# Shaping a minibinder for a YCII-related domain

The target is a YCII-related domain-containing protein, and the sequence used here may be one domain of it. The binding site spans a helical face, the neighboring strands and adjoining loop residues.

Target sequence: MKYMLLIYSDENDWTQSELEKCYADSTKLTHELDANGQFLGAAPLHSVATATSVRVRDGKKLVTDGPFAETREQLGGYFLIDATDLDAAIAIAARLPSASKSTIEIRPIVELSSLPLDE

Starting design, an 86-residue minibinder: SSEEERRREQEEALRELFRAKRDFVTFLFRFALRRYGRNNQPARRHYESHIRSMRAQYQANRGDLSREGRREIEDMLDDMEDALDE

Backbone model:
């Protein structure tokens, strides 16, 4: 089953040394997942300072700077993985270096049965 | 001096961060090309964005780096640009 691992953190809580270790450990994890056929993608996101939020209300487009959620922890990146079940996905998420300083939200991905190649 | 040692430690920390960033984003780029094809323009643009961000961070810190530190980081960025052309 495919899972999205959504990484929420306070980008201001990280020292340079912690960021280095985060990248190094993430690289190691991605290599291991890729070798097992479990890695489907990942991306770190730029700072929340680059975020733009868009809504449409009463036919009007509302565009604001910043993230839509005003929380201490903000979305900072994601992993996309293939894991046997939720317990396996939790085990992978716990290996992310950010799990110690942030929150990893695990979401199973809806399989789209309408796709012509879904066999 | 203790100030000189602190500067060396700060420089080494920055060089280590650049190595780790390069390794991670280059892996993601090569994975995307392997998975979605060598002509995947979104993956190429994303990788370019990381190179630009790292180069900007380098330029902001360049004046505080030794000649050896500057050479290593410039070589890393050049290597990433070469990987983009592959």
């Amino acid at each position: 089953m495919k899972y999205m691992l959504l990484i929420y953190s306070d980008e201001n809580d990280w020292t340079q040394s912690e960021l280095e270790k985060c990248y190094a450990d993430s690289t190691k994890l991605t290599h291991e997942l890729d070798a097992n056929g479990q890695f489907l993608g990942a991306a770190p996101l730029h700072s929340v300072a680059t975020a733009t939020s868009v809504r449409v209300r009463d036919g009007k487009k509302l565009v604001t700077d910043g993230p839509f959620a005003e929380t201490r922890e903000q979305l900072g990146g994601y992993f996309l993985i293939d894991a046997t079940d939720l317990d396996a996905a939790i085990a992978i998420a716990a290996r992310l270096p950010s799990a110690s300083k942030s929150t990893i939200e695990i979401r199973p991905i809806v399989e789209l049965s309408s796709l012509p190649l879904d066999e | 001096s203790s100030e000189e040692e602190r500067r060396r430690e700060q420089e080494e920390a920055l060089r280590e961060l650049f190595r780790a960033k390069r390794d991670f984003v280059t892996f993601l780029f090569r994975f995307a090309l392997r998975r979605y094809g060598r002509n995947n323009q979104p993956a190429r643009r994303h990788y370019e964005s990381h190179i630009r961000s790292m180069r900007a961070q380098y330029q902001a810190n360049r004046g505080d780096l030794s000649r050896e530190g500057r050479r290593e980081i410039e070589d890393m960025l050049d290597d990433m640009e070469d990987a983009l052309d592959e």

All structures and effects on binding come from computer prediction, not measurement. Each trial alters the current lead, the best design so far, and is compared with it.

1. What happens when the starting design takes L17I and F24L, given that its L17 lies against target Q16, L19, E20 and Y23, and its F24 against target Y23, S26, T27 and P44? The variant ranks far lower and cannot be placed reliably on the target. Losing a broad aromatic ring or branching residue 17 near the backbone could each spoil the fit, but the trial does not separate them.

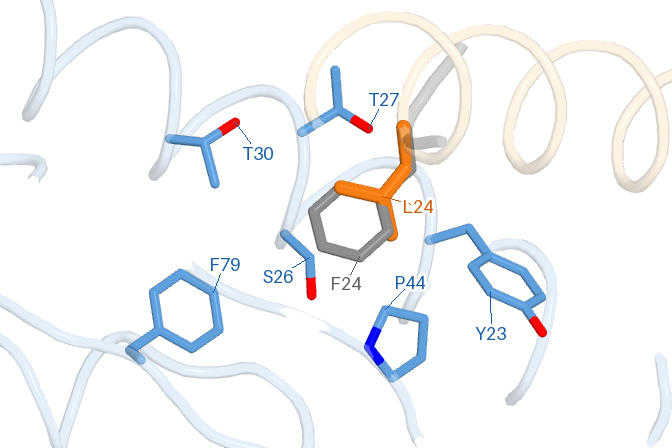
Binder F24L is shown with target Y23, S26, T27 and P44, with the old side chain gray, the new one orange and target residues blue. Throughout, dashed lines are the polar contacts of just the one model drawn; the description keeps to bonds found in a majority of the models.

2. How does the binder fare with L17F, beside target Q16, L19, E20 and Y23, together with L28V, where leucine touches target F39 and A42? The modelled interaction is about as strong as before, and neither substitution is kept. F17 has the same partners, while V28 retains only A42. Binder V25, Y36 and H46 gain contacts with target P44, L40 and A43, respectively, so gains and losses may cancel.

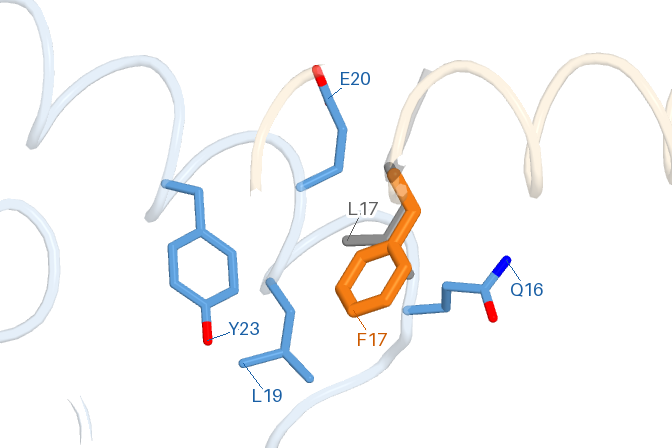
Binder L17F is shown with target Q16, L19, E20 and Y23.

3. Binder F27 rests against target T30, H31, D34 and F39, so what does adding a hydroxyl through F27Y do? It is predicted to improve binding, and this variant becomes the current lead. Y27 leaves F39 but stays against T30 and H31 and forms a hydrogen bond to D34, while binder Y36 bonds to the backbone of target L40. Tyrosine probably suits this partly polar patch by offering the carboxylate a donor while preserving the ring.

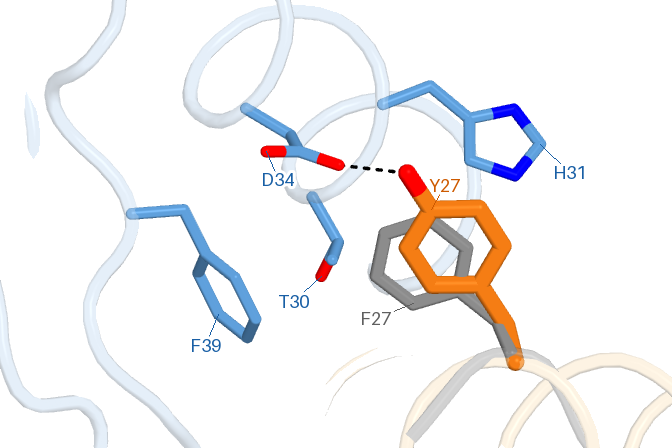
Binder F27Y is shown with target T30, H31, D34 and F39.

4. What follows from F31I, at a binder ring that meets target D34, F39 and L40? The modelled interaction gets much weaker. I31 reaches only F39, and despite new contacts elsewhere, binder Y36 loses its bond to target L40 and binder F24 parts from target F79. Isoleucine seems too short to cover this patch.

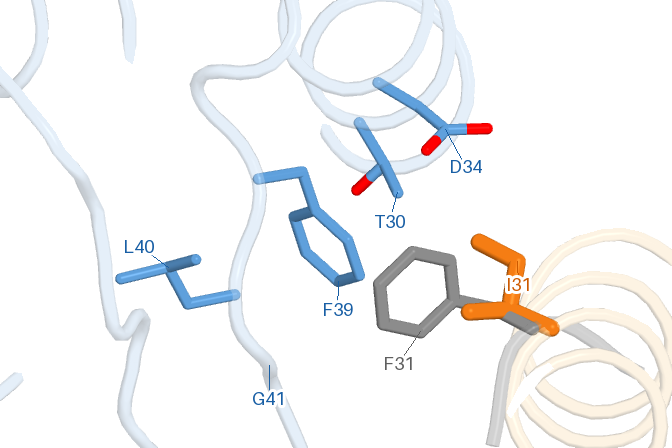
Binder F31I is shown with target D34, F39 and L40.

5. Binder L14 only grazes target Q16, so how does L14K rank? It ranks lower. Lysine makes the same marginal contact, while binder F24 separates from target F79 and binder S49 loses its hydrogen bond to target H46. The effect may be indirect, through a shift in how the binder sits.

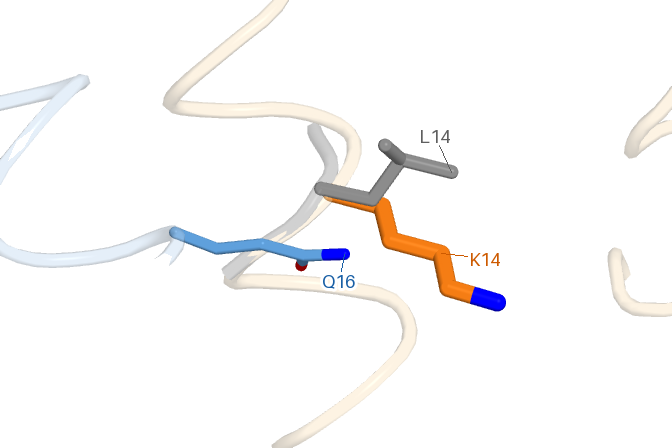
Binder L14K is shown with target Q16.

6. What if L14K, at the fringe of target Q16, accompanies F31R, which replaces the binder ring on target D34, F39 and L40? The pair is expected to reduce affinity sharply. K14 touches Q16, and R31 forms a salt bridge with D34 and a hydrogen bond to the F39 backbone, but binder R34 and Y36 lose their links to target D34 and L40. Since L14K alone costs less, arginine probably adds to the damage, perhaps by displacing an existing salt bridge.

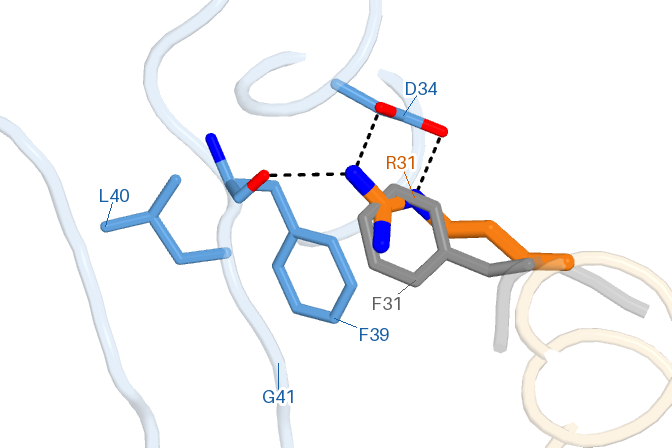
Binder F31R is shown with target D34, F39, L40 and G41.

7. With binder L28 nestled against target F39 and A42, what is the effect of L28F? It is computed to be highly unfavorable, and no dependable bound arrangement emerges. There are no new contacts to inspect, but a rigid ring may be too bulky this close to the target's strand.

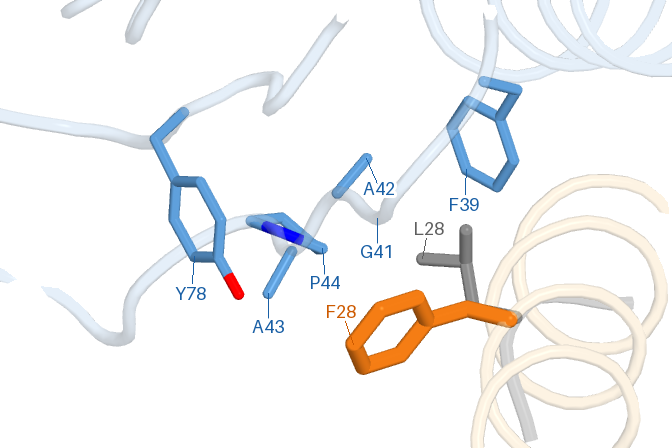
Binder L28F is shown with target F39, G41, A42, A43 and P44.

8. How does the design respond to L17I and H46Y, where binder L17 meets target Q16, L19, E20 and Y23, and binder H46 meets target A43? The modelled interaction gets weaker. I17 no longer reaches Q16, Y46 stays on A43, and binder H50 picks up target H46. Isoleucine's different shape is a plausible cause, although either substitution could be responsible.

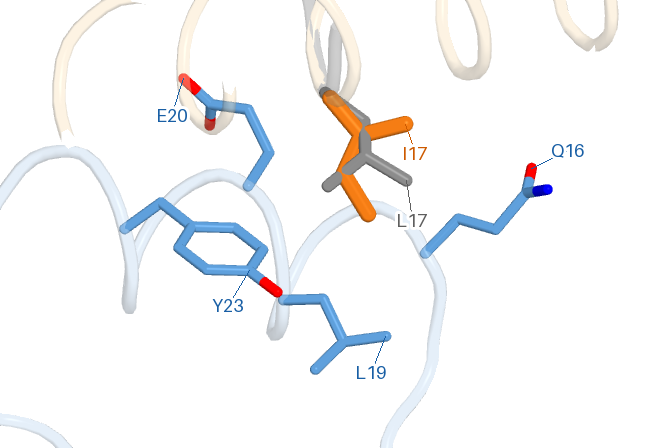
Binder L17I is shown with target Q16, L19, E20 and Y23.

9. What does L14Y do where the binder's leucine just brushes target Q16? It is predicted to impair binding. Tyrosine engages Q16 no more closely, and binder F24 loses touch with target F79. The local contacts do not explain the drop.

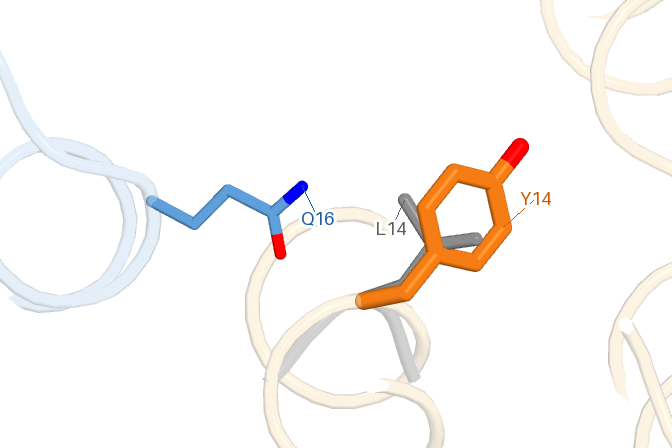
Binder L14Y is shown with target Q16.

10. Does G63S matter, at a glycine in the binder's second helix with no lasting target contact? The ranking is essentially unchanged, and glycine stays. Serine finds no steady partner either, presumably because it lies too far from the target.

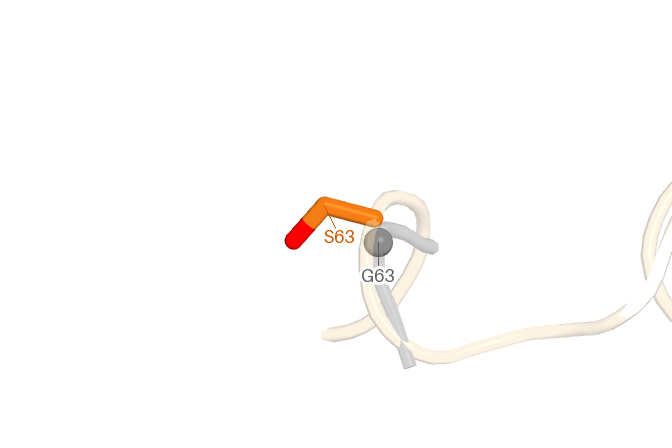
Binder G63S is shown with no target residue near enough to draw.

11. Binder K21 lies along target Y23, so what comes of K21R? Predicted binding holds level, and the substitution is not kept. Arginine also lies along Y23, suggesting that either long, positive side chain serves. Binder H50 gains target H46, while binder F24 loses target F79, so that loss need not bring a lower rank.

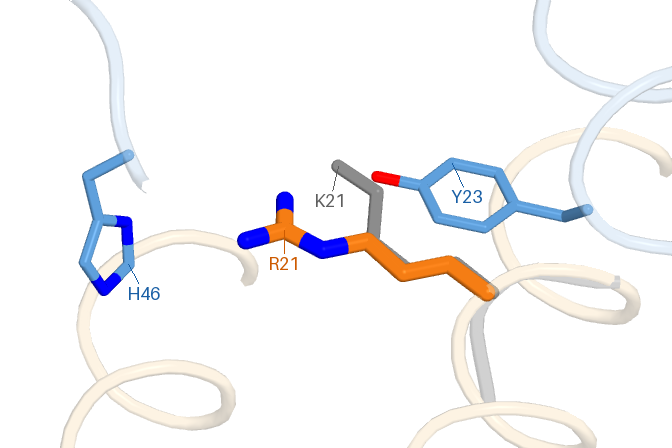
Binder K21R is shown with target Y23 and H46.

12. What results from Y27R with R35F, when binder Y27 touches target T30 and H31 and bonds to D34, and binder R35 skims target L40? The variant ranks far lower, and its position on the target is uncertain. Removing tyrosine's ring and hydroxyl is a likely cause, but R35F may contribute.

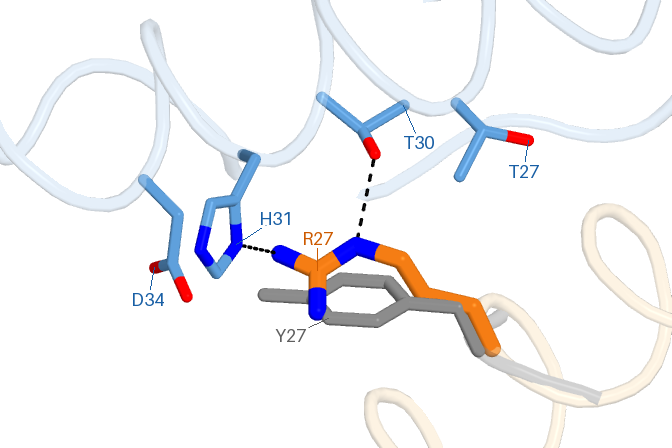
Binder Y27R is shown with target T27, T30, H31 and D34.

13. The binder's small A20 sits against target E20, so how does A20Y fare? It is expected to reduce affinity greatly. Y20 touches both target E20 and A24, binder H50 gains target H46, and binder F24 loses target F79. The added bulk probably wedges the two helices apart, a reminder that extra contacts need not mean a closer fit.

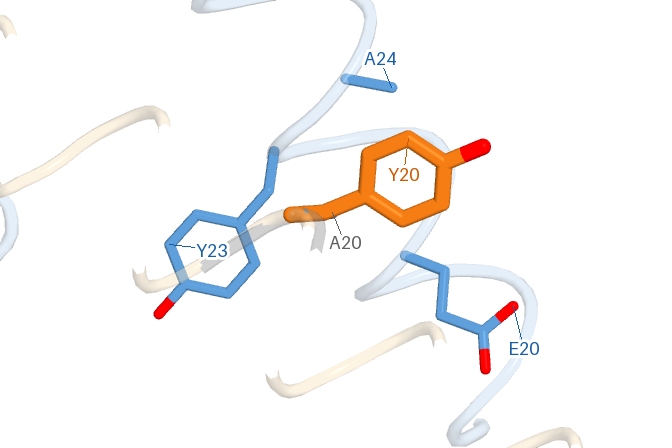
Binder A20Y is shown with target E20, Y23 and A24.

14. What about A20Q with K21R, at the binder positions facing target E20 and Y23, respectively? The combination is computed to be unfavorable. Q20 reaches target E20 and A24, and R21 remains on Y23. Because K21R alone is neutral, glutamine is the likelier cause, which fits a space best filled by a small residue.

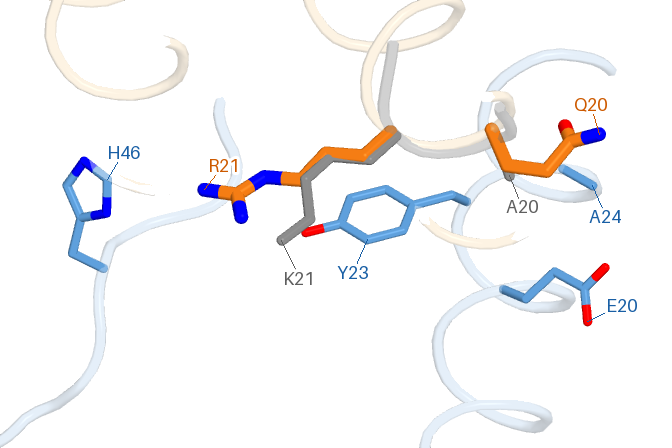
Binder A20Q and K21R are shown with target E20, Y23, A24 and H46.

15. How do E16G and L28V act together, with binder E16 touching target E20 and binder L28 touching target F39 and A42? The modelled interaction gets stronger, and both join Y27 in the current lead. G16 hardly meets E20, and V28 contacts only A42. Relief of repulsion between the two glutamates is a reasonable explanation, although neither substitution is tested alone.

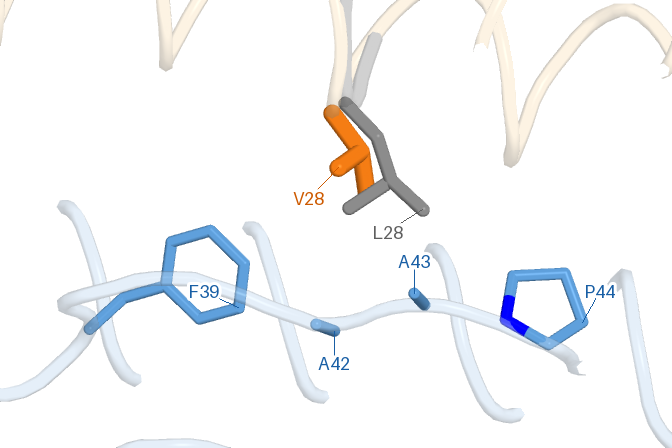
Binder L28V is shown with target F39, A42, A43 and P44.

16. Binder Y27 now lies against target T30, H31 and D34 and still bonds to D34, so where does Y27I rank? It falls below the current lead. I27 touches target T27, T30 and H31 but cannot form the side-chain hydrogen bond, and binder F24 loses target T27. Nonpolar contact alone apparently does not replace what tyrosine offers.

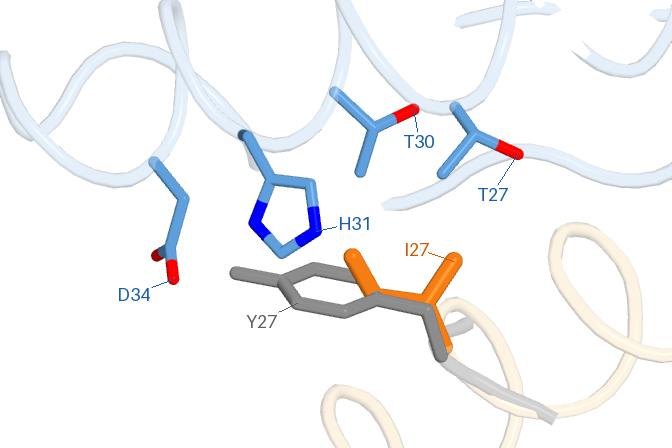
Binder Y27I is shown with target T27, T30, H31 and D34.

17. And how does Y27A behave in place of that same tyrosine on target T30, H31 and D34? It is predicted to impair binding severely. Alanine scarcely reaches target T27 and H31, and binder L17, H46 and S49 lose their contacts with target Q16, A43 and H46, respectively. The larger penalty than with isoleucine suggests that filling this space matters alongside the hydrogen bond.

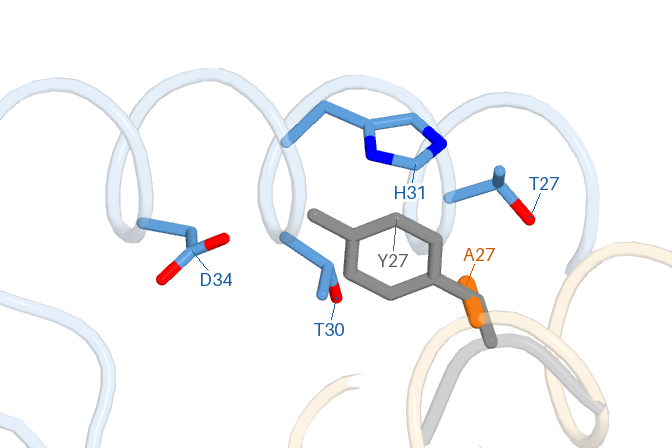
Binder Y27A is shown with target T27, T30, H31 and D34.

18. What is the effect of V28I and H46E, where binder V28 meets target A42 and binder H46 meets target A43? Expected affinity stays about the same, and neither is carried forward. I28 keeps A42, while E46 only skirts A42 and A43. Both changes seem tolerated, unless their effects offset each other.

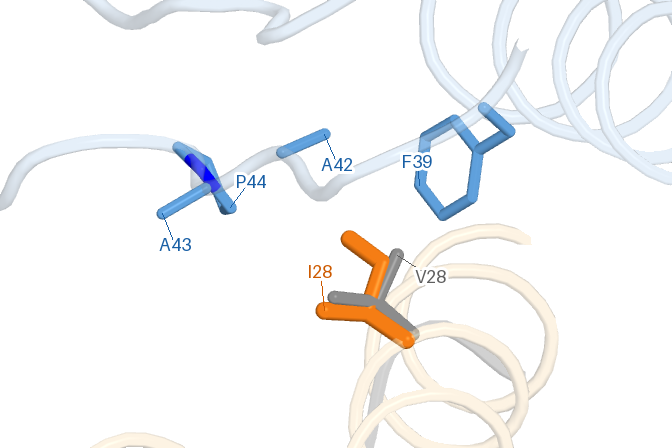
Binder V28I is shown with target F39, A42, A43 and P44.

19. Binder V25 touches target P44, so what does lengthening it through V25L do? It is expected to enhance affinity, and it enters the current lead. L25 has the same partner, so the contacts alone do not explain the gain. Leucine may cover the proline ring more fully, and it generally suits a helix better than valine.

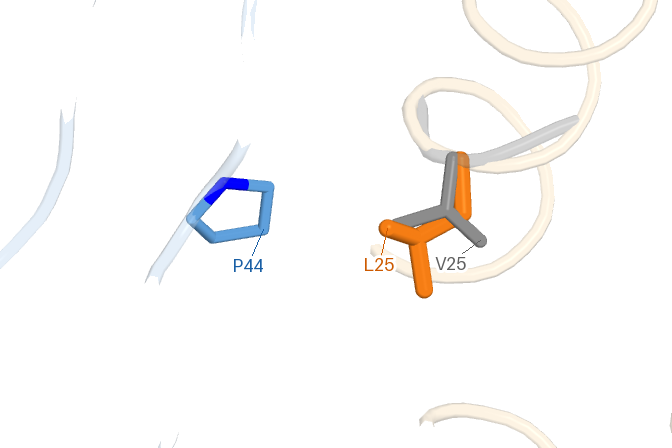
Binder V25L is shown with target P44.

The best design of the series carries E16G, V25L, F27Y and L28V. It ranks far higher than the start, and its interface is predicted with confidence.

Final design: SSEEERRREQEEALRGLFRAKRDFLTYVFRFALRRYGRNNQPARRHYESHIRSMRAQYQANRGDLSREGRREIEDMLDDMEDALDE

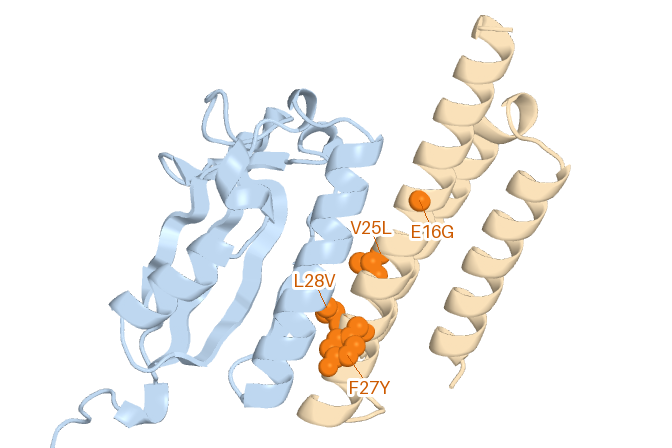
The final complex is shown with the target pale blue, the binder pale orange and the side chains that differ from the start as orange spheres.

The predictions favor a binder whose first helix carries most of the interface. Against the target's helix, they favor leucine at binder position 17 (phenylalanine may also fit), a small alanine at 20, lysine or arginine at 21, and tyrosine at 27 to bond with target D34. Binder F24 bridges target Y23 and P44, although it is never varied alone. Toward the strands and loops, they favor leucine at 25, a modest aliphatic residue such as valine at 28, and phenylalanine at 31. Binder R34, Y36, S49 and H50 add polar links to target D34, L40, H46 and P44, respectively.

The same predictions argue against bulk at binder position 20, phenylalanine at 28, loss of the ring at 27 or 31, and lysine or tyrosine at 14. They also suggest, less firmly, avoiding isoleucine at 17 and a negative charge at 16, next to target E20.